Notes on an antibody Fv against a helix-turn-helix domain protein

The surface covered by this binder was one helix of the target and the loops around it, a strip that mixed acidic, basic and greasy side chains. The target was a helix-turn-helix domain-containing protein, and the binder was an antibody Fv, a heavy chain (H:) paired with a light chain (L:). Every structure and every binding outcome in these notes was computed, not measured at the bench. Residues are numbered sequentially along each chain as shown.

Target sequence: MSEETEVLTVEGLAKLLGRTEASIREGIRRGVPWLPKSFKMGNRHCWLKEDVRLFLREYRDGAHRTSKPGRKRHPVPTLRRA

Starting design: VH: QVQLQQSGPELVRPGASVKMSCKASGYTFNSGLFHWVKQRPGQALEWIGMIAIYTGRATLNQKFRGKATLNVDKSSNTAYMQLSSLTSEDSAVYYCARQDGSIFYWGQGTTLTVSS VL: DIQMTQSPASLSASVGETVTITCRASENIGDKLTWYQQKQGKSPQLLVYNADNLAEGVPSRFSGSGSGTQFSLKINSLQPEDFGGYFCQHYYYKPLTFGGGTKLEVK

Backbone model:
């Protein structure tokens, strides 16, 4: 068994979510609801991959919305089918 | 397989509060949504609200604001709902359900009887 | 809020007959509709998810169809164990809402 990379940078998260790095940085600045909260290592924003996965499952199921879902571009990677 | 075990039936007086529980078993939950649903005889089921395990975010149906309070204890894999200022209108079966994408897994229900 | 209108409210049928229950959503919910069976005194049991996907272990005489605002549950060749309650639920956005239910009774 091998472990996957557990720490994501802005570049890594952008790739995971299908967004640009600029979109991630703007999302951090605005505090957008689709972006998991980062932690800092030095001056860089980081995420644990498992935490992103846990957040995205709840986001997929509407944890952060009380209104009609918008048309999706790539707000949440599909983790598994229901 | 996820299984949900709800707390036992409650008989309470008007004006009181009650706290009921929904314990998940089979796997350790570190994320997901727990929903609460009310069913009175002869009426459609009503969604009370939900709570997210990982983020801790709760969302209530506006109809139940001030009536219901939702909490979760991650360490025990247990969701809680408190109902306050009970009246006879609160007599119902209350279900918890866990959402996993398109599928909801239901507990067995907790019967609440509010009687003077 | 999305209103779910289910019909009929009650239905009498004989073993071997085919019945259809419908739900209409007050706005387009795509395929985000689930059908449940609920026996008296029991929790809901999943029959169909995403409008037309039969849940594991559910007999093939059950089928769901529809999308958008109109949905149907069909039960072919009714068996004695099929009598009881049925309802739909949407999960398109919050609040979640439910059809008023259909009581399927033996004629």
């Amino acid at each position: 068994m091998s472990e996957e990379t557990e720490v994501l940078t802005v570049e890594g998260l952008a790739k995971l979510l299908g967004r640009t790095e600029a979109s991630i940085r703007e999302g951090i600045r605005r505090g957008v609801p689709w972006l998991p909260k980062s932690f800092k290592m030095g001056n860089r924003h980081c995420w644990l991959k498992e935490d992103v996965r846990l957040f995205l499952r709840e986001y997929r199921d509407g944890a952060h919305r009380t209104s009609k879902p918008g048309r999706k571009r790539h707000p949440v990677p599909t983790l598994r089918r229901a | 397989q996820v299984q949900l075990q709800q707390s036992g039936p409650e008989l309470v007086r008007p004006g009181a509060s009650v706290k009921m529980s929904c314990k998940a078993s089979g796997y350790t939950f570190n994320s997901g949504l727990f929903h609460w649903v009310k069913q009175r005889p002869g009426q459609a089921l009503e969604w009370i609200g939900m709570i997210a395990i990982y983020t801790g975010r709760a969302t209530l149906n506006q109809k139940f604001r001030g009536k219901a309070t939702l909490n979760v204890d991650k360490s025990s894999n247990t969701a809680y709902m408190q109902l306050s200022s009970l009246t006879s209108e609160d007599s119902a079966v209350y279900y918890c359900a866990r959402q996993d994408g398109s599928i909801f897994y239901w507990g067995q229900g907790t019967t609440l009887t509010v009687s003077s | 809020d999305i209103q779910m209108t289910q019909s009929p409210a009650s239905l009498s049928a004989s073993v071997g007959e085919t019945v259809t229950i419908t739900c209409r959503a007050s706005e387009n919910i795509g395929d985000k509709l689930t059908w449940y069976q609920q026996k008296q005194g029991k929790s809901p049991q999943l029959l169909v998810y995403n409008a037309d996907n039969l849940a594991e272990g559910v007999p093939s005489r059950f089928s769901g169809s529809g999308s958008g605002t109109q949905f149907s549950l069909k039960i072919n060749s009714l068996q004695p164990e099929d009598f009881g309650g049925y309802f739909c639920q949407h999960y398109y956005y919050k609040p979640l809402t439910f059809g008023g239910g259909t009581k399927l009774e033996v004629k």

On the target, the helix offered D51, L54, F55, R57, E58, R60 and D61, and the loops offered P33 and the stretch from G62 to G70. The heavy chain did most of the work. Its first two CDR loops gathered around L54 and E58, H:D100 in CDR-H3 paired with R57 and R60, and H:R57 in CDR-H2 reached H64. The light chain touched the basic loop near K68. This design was the first incumbent, and each variant was compared with the incumbent of its moment.

The first variant carried three substitutions, H:N30D in CDR-H1 and H:A52D and H:I53Y in CDR-H2. H:N30 had rested on target L54, H:A52 had sat against E58, and H:I53 had given E58 a backbone hydrogen bond. The combination was predicted to be severely damaging, and the incumbent stayed. No reliable pose came out, so new contacts could not be read. A likely contributor was the acid at H:52, facing the like charge of E58, though the three changes were not separated.

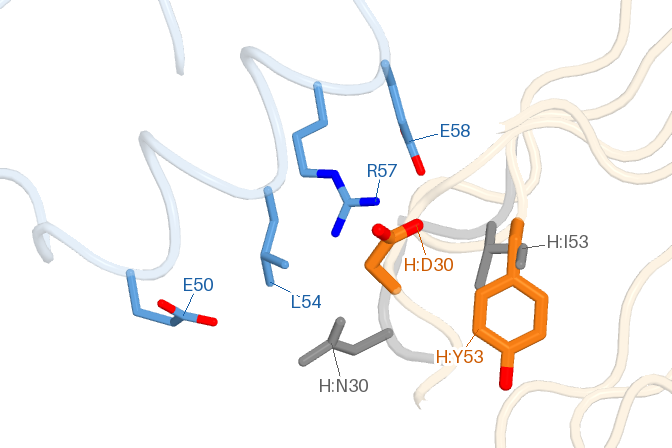
Close-up of H:N30D and H:I53Y, with the variant laid onto the earlier pose, near target L54, R57 and E58; old side chains are gray, new ones orange and target residues blue. Only one of the repeated predictions is pictured each time, with dashes for its possible hydrogen bonds; the discussion ignores those that don't recur across predictions.

The next variant paired H:G32L in CDR-H1 with H:I53L in CDR-H2. Both original residues had made backbone hydrogen bonds to target E58. Computed binding went down, and the incumbent was kept. Again the model settled on no dependable pose. Leucine is far larger than glycine, so crowding at H:32 was a plausible cause, but the pair was tested only together.

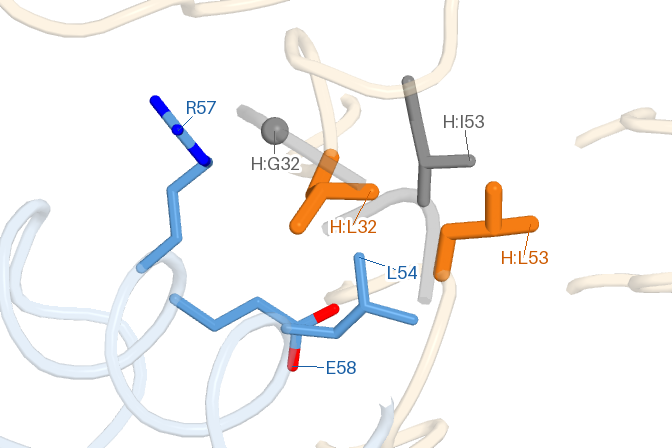
Close-up of H:G32L and H:I53L near target L54, R57 and E58.

Then came H:Y54F in CDR-H2 with H:G101N in CDR-H3. H:Y54 had covered target D51, L54 and F55 while its backbone bonded to E58, and H:G101 had made a backbone hydrogen bond to D61. The pair was predicted to be advantageous and became the incumbent. In a slightly moved pose, H:F54 kept all its predecessor's contacts, and H:N101 kept its bond and added a contact with R60. The ring evidently did not need its hydroxyl to cover L54 and F55, but the gain could not be assigned to either substitution.

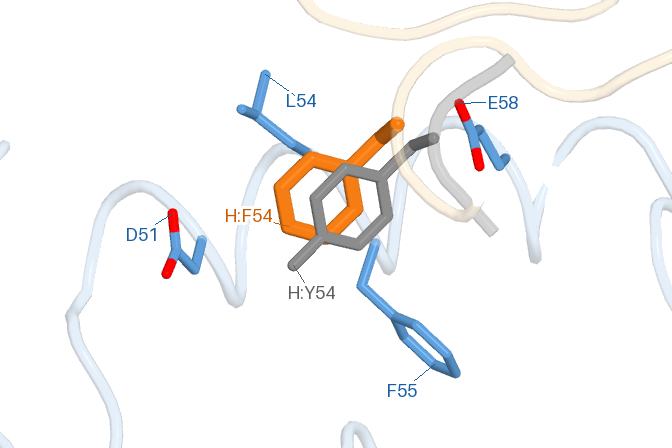
Close-up of H:Y54F near target D51, L54, F55 and E58.

H:L33Y was tried alone. H:L33, in CDR-H1, had nestled against target E58, D61 and A63. The variant ranked far worse and was dropped. No trustworthy pose was found; the likely reason was size, a bulky ring replacing a compact greasy side chain.

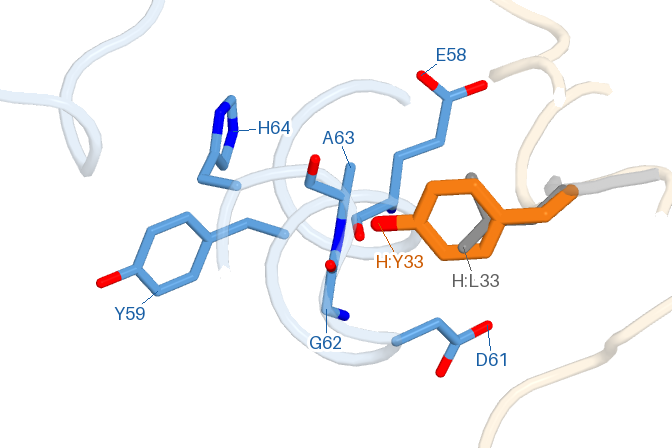
Close-up of H:L33Y, with the variant laid onto the earlier pose, near target E58, D61, G62 and A63.

H:F54I tested the new phenylalanine, which lay over target D51, L54 and F55 and bonded to E58 through its backbone. The substitution was predicted to destabilize the complex, so H:F54 remained. Isoleucine still met L54, F55 and E58 and kept the backbone bond, but contact with D51 was gone, as were the backbone bond from H:T55 to E58 and the bond from H:R57 to H64. The smaller, non-aromatic side chain probably covered this patch less well.

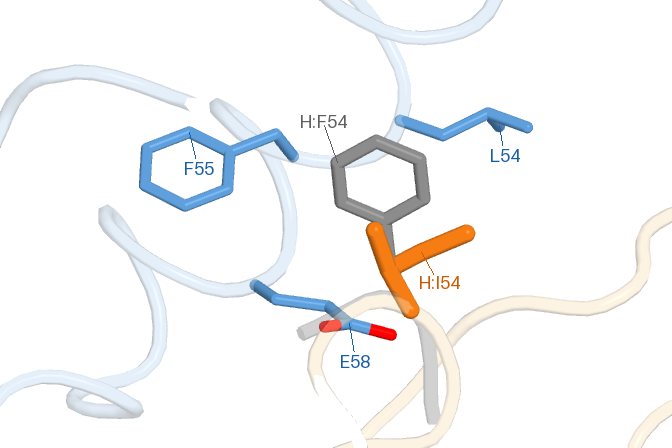
Close-up of H:F54I, with the old binder laid onto the new pose, near target L54, F55 and E58.

H:A58Y changed a CDR-H2 residue that had no steady contact with the target. Computed binding went up, and the variant became the incumbent. The tyrosine showed no steady target contact either, so the contacts did not explain the gain.

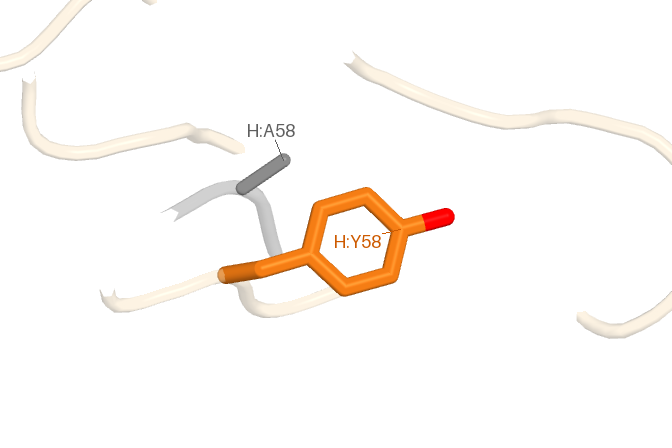
Close-up of H:A58Y, where no target residue is close enough to be drawn.

The following variant combined H:F29Y in CDR-H1, L:I29V in CDR-L1 and L:K94H in CDR-L3. The two residues at position 29 had lacked steady target contacts, while the side chain of L:K94 had hydrogen bonded to the backbone of target D61 and G62. The trio ranked better and was carried forward. H:Y29 now touched target R57, L:V29 still touched nothing, and L:H94 bonded to R65 through both its side chain and its backbone. H:R57 and H:Q99 also gained side-chain bonds to the backbone of A63 and D61. Histidine usually carries less positive charge than lysine, which may have suited a neighborhood containing R65, but no one change could be credited.

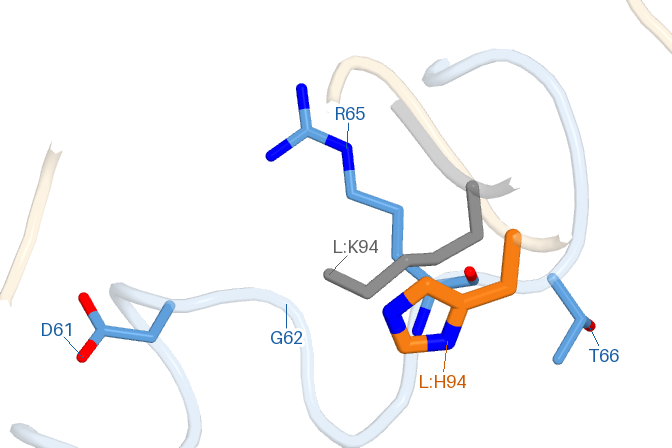
Close-up of L:K94H near target D61, G62, R65 and T66.

H:A52V and H:T55L were then made together in CDR-H2. H:A52 had sat against target E58; H:T55 had touched F55 and bonded to E58 through both backbone and side chain. The pair was predicted to be strongly damaging and was set aside. With no reliable pose, the cause was uncertain, but a leucine side chain cannot form the hydrogen bond that threonine's had made.

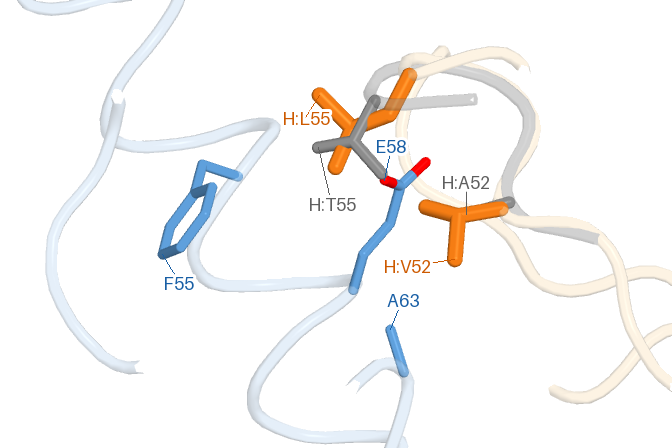
Close-up of H:T55L and H:A52V, with the variant laid onto the earlier pose, near target F55, E58 and A63.

Two CDR-H1 substitutions followed, H:Y29M and H:L33F. H:Y29 had rested on target R57, and H:L33 on E58, D61 and A63. Computed binding fell sharply, and the incumbent stood. H:M29 made only marginal contact with R57, and H:F33 traded A63 for G62. The pose moved, and H:M50 lost A63, H:A52 lost E58 and H:R57 lost its bond to the backbone of A63. The larger ring at H:33 may have forced the shift, as size had also seemed a problem for tyrosine there.

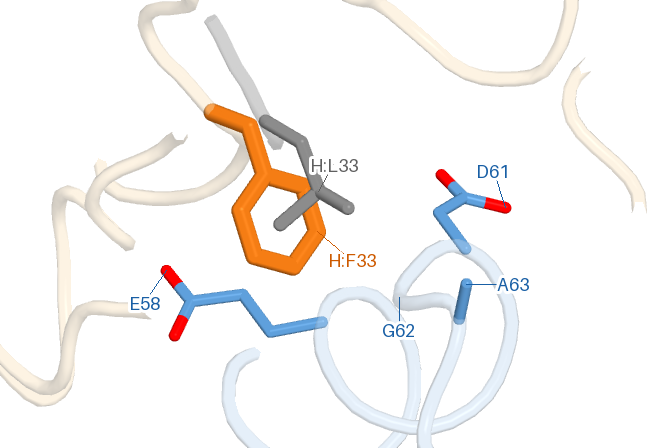
Close-up of H:L33F near target E58, D61, G62 and A63.

H:F34Y altered another CDR-H1 residue, one without steady target contact. It was predicted to be tolerated, with computed binding about level, and was not carried forward. The tyrosine made no steady contact either, in keeping with a position facing away from the target.

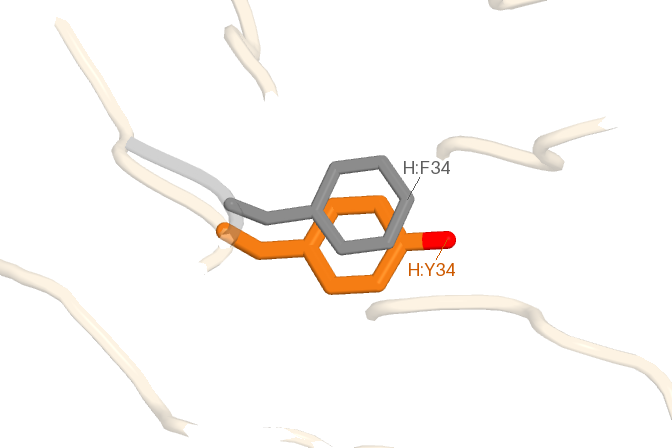
Close-up of H:F34Y, where no target residue is close enough to be drawn.

The next variant joined H:I53H in CDR-H2, H:I103V in CDR-H3 and L:Y93R in CDR-L3. H:I53 had supplied its backbone bond to target E58, H:I103 had touched nothing steadily, and L:Y93 had lain against R65, S67 and K68. The trio ranked about the same, so the incumbent was unchanged. H:H53 kept the backbone bond, H:V103 made no contact, and L:R93 left the target, perhaps because R65 and K68 share its positive charge. In the moved pose, H:R57 gained contacts with P33 and F55 and a bond to the backbone of P33, while H:L33 lost A63 and H:Q99 and L:Y92 lost hydrogen bonds.

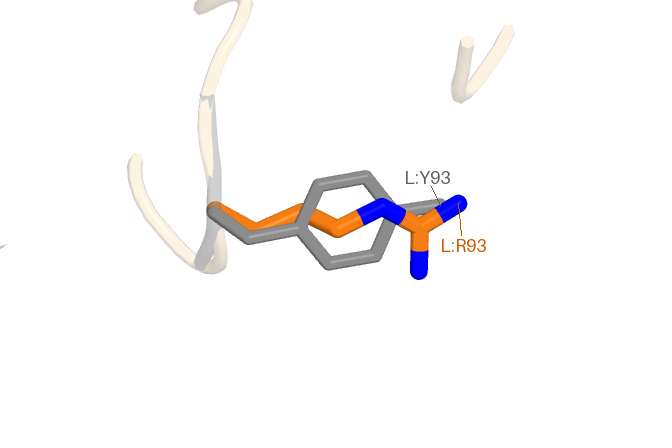
Close-up of L:Y93R, with the old binder laid onto the new pose, where no target residue is close enough to be drawn.

H:G32R in CDR-H1 was combined with H:T59S in CDR-H2. H:G32 had made its backbone bond to target E58, and H:T59 had only grazed A63 and T66. The variant ranked worse and was not kept. H:R32 sat close to R57 and R60, and this like-charge repulsion was the likeliest trouble. H:Y29, H:N30 and H:S31 each lost a contact, which new contacts from L:H94 to G62 and T66 did not make up for.

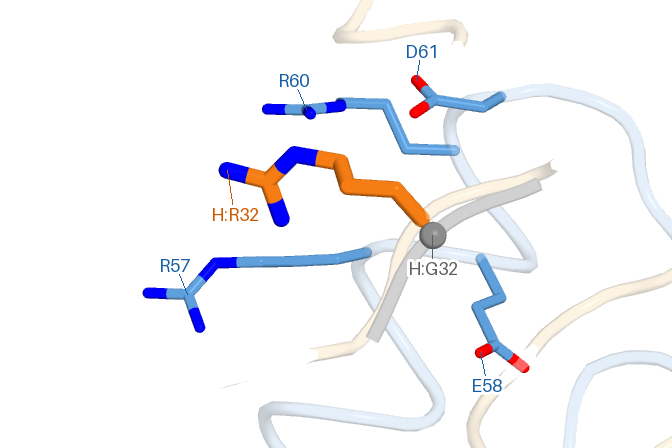
Close-up of H:G32R near target R57, E58, R60 and D61.

H:S31R and H:L33F, both in CDR-H1, came next. The side chain of H:S31 had bonded to the backbone of target L54 and touched E58, and H:L33 had filled its place by E58, D61 and A63. The pair was predicted to be severely damaging, and the incumbent held. No dependable pose emerged. Both new side chains were larger than the old, so crowding was a reasonable inference.

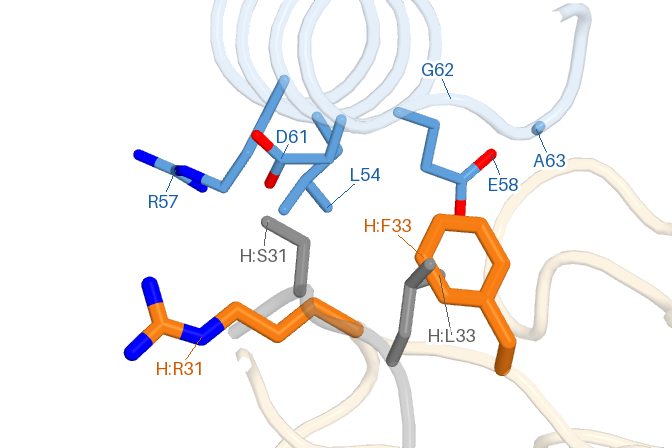
Close-up of H:L33F and H:S31R near target L54, E58, D61, G62 and A63.

Another pair joined H:I53F in CDR-H2 to L:Y93N in CDR-L3. H:I53 had offered target E58 its backbone bond, and L:Y93 had covered R65, S67 and K68. Computed binding was essentially unchanged, and the incumbent remained. H:F53 preserved the backbone bond, while L:N93 kept only a slight touch on R65, as expected of a smaller side chain. H:R57 gained P33 and F55 but lost H64, and H:Y29 and H:Q99 lost contacts too, so gains may have offset losses.

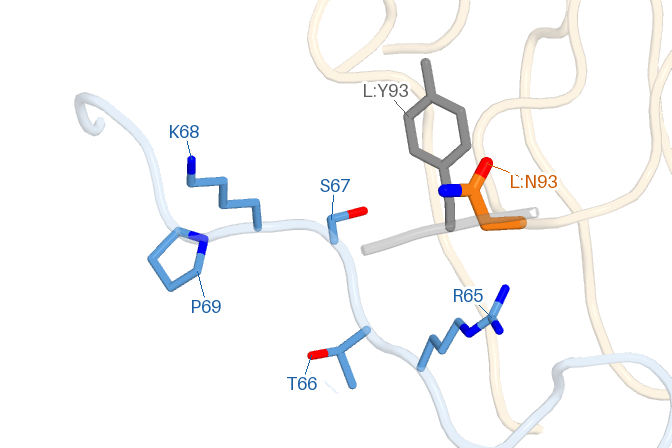
Close-up of L:Y93N near target R65, T66, S67 and K68.

H:D100N changed a CDR-H3 acid that had formed a salt bridge with target R60 while lying close to the like-charged D61. The substitution was predicted to be tolerated, at about the same rank, and was not adopted. Asparagine held R60 by a hydrogen bond instead. Losing the attraction to R60 may have been balanced by losing the repulsion from D61.

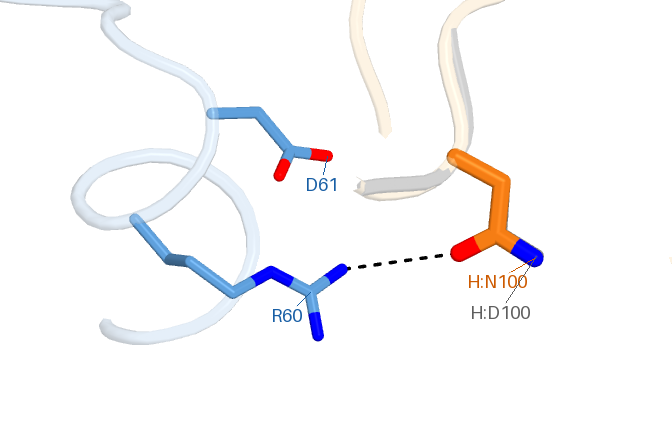
Close-up of H:D100N, with the old binder laid onto the new pose, near target R60 and D61.

L:A51T altered a CDR-L2 residue with no steady target contact. Computed binding stayed level, and the incumbent was retained. The threonine made no steady contact either, so little effect was to be expected.

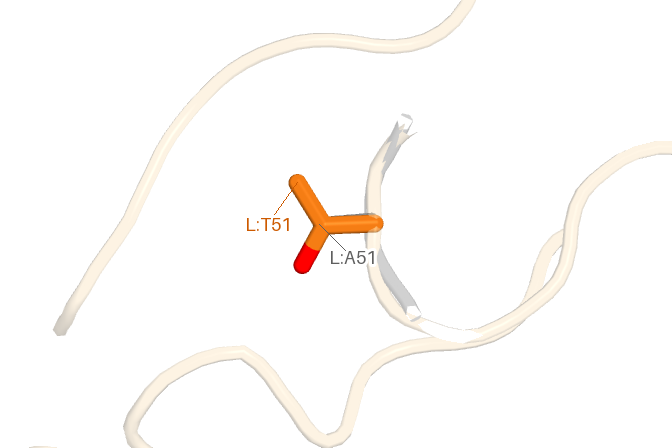
Close-up of L:A51T, with the old binder laid onto the new pose, where no target residue is close enough to be drawn.

H:I103V and L:Y93R were then tried as a pair, with H:I53 left in place. As before, H:I103 had no steady contact, and L:Y93 lay against target R65, S67 and K68. This time the variant was predicted to stabilize the complex and became the incumbent. L:R93 again made no steady contact. H:R57 gained F55 and a bond to the backbone of P33, and L:H94 gained G62, while H:L33, H:Q99 and L:Y92 lost the same contacts as in the earlier trio. The contacts did not clearly explain the gain, but the comparison suggested that H:I53H had cost something.

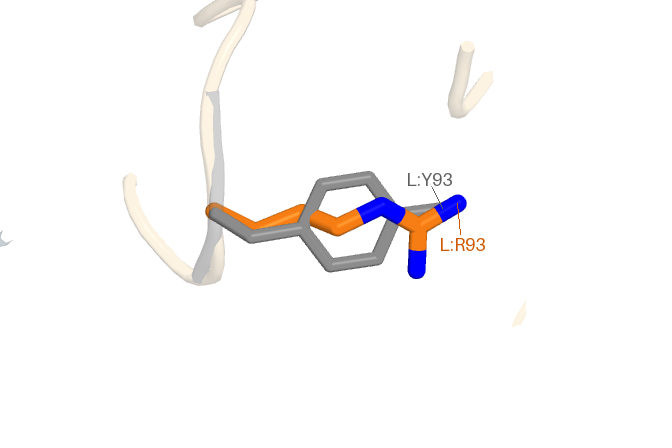
Close-up of L:Y93R, with the old binder laid onto the new pose, where no target residue is close enough to be drawn.

H:D100V returned to the CDR-H3 acid, which now formed salt bridges with target R57 and R60. Computed binding went down, and H:D100 stayed. In a shifted pose, valine made only a faint contact with D61. It can offer the arginines neither charge nor a side-chain hydrogen bond, the likely reason it fared worse than asparagine had.

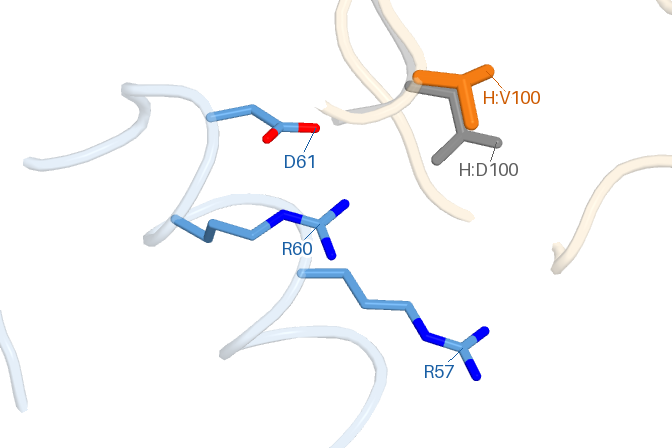
Close-up of H:D100V near target R57, R60 and D61.

That left the design with H:I103V and L:Y93R as the overall best, predicted to rank far better than the starting one. It also carried H:F29Y, H:Y54F, H:A58Y, H:G101N, L:I29V and L:K94H. In its final model, H:Y58 did meet the target, touching T66 and S67.

Final design: VH: QVQLQQSGPELVRPGASVKMSCKASGYTYNSGLFHWVKQRPGQALEWIGMIAIFTGRYTLNQKFRGKATLNVDKSSNTAYMQLSSLTSEDSAVYYCARQDNSVFYWGQGTTLTVSS VL: DIQMTQSPASLSASVGETVTITCRASENVGDKLTWYQQKQGKSPQLLVYNADNLAEGVPSRFSGSGSGTQFSLKINSLQPEDFGGYFCQHYYRHPLTFGGGTKLEVK

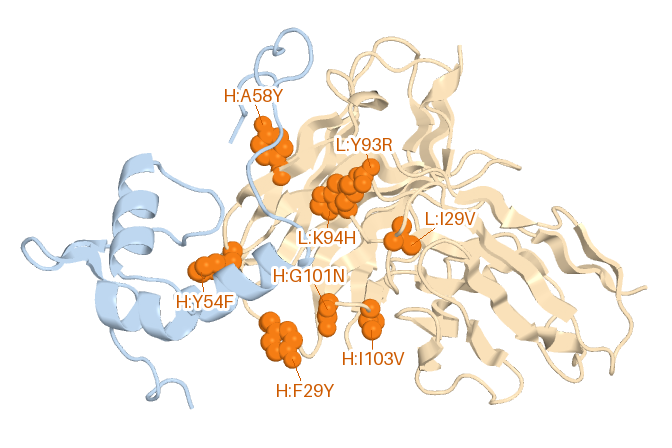
The whole final complex, with the target in pale blue, the binder in pale orange and the side chains that differ from the start as orange spheres.

Taken together, the predictions favored a heavy chain that fitted closely around L54, E58 and D61 of the target. At H:33 they favored leucine: tyrosine alone was strongly damaging, and phenylalanine appeared in two variants that did as badly, each time with a partner. At H:54 they favored a flat aromatic ring over L54 and F55, since isoleucine alone was worse. H:32 seemed to need glycine, as leucine and arginine both appeared in losing pairs. Small residues at H:31 and H:52 and threonine at H:55 also looked worth keeping, though their replacements were never tested alone.

H:100 needed a polar partner for the target's arginines; aspartate and asparagine served about equally, and valine did not. H:53 worked mainly through its backbone, so its side chain mattered less, though isoleucine remained the safest choice. H:R57 was never varied, but its long, charged side chain reached P33, A63 and H64 in the final model. Tyrosine at H:58 was favored on its own evidence, while histidine at L:94 and arginine at L:93 were favored only as parts of combinations. What the predictions advised against was bulk in the tight spots of CDR-H1, added acid beside E58, and added positive charge beside R57 and R60.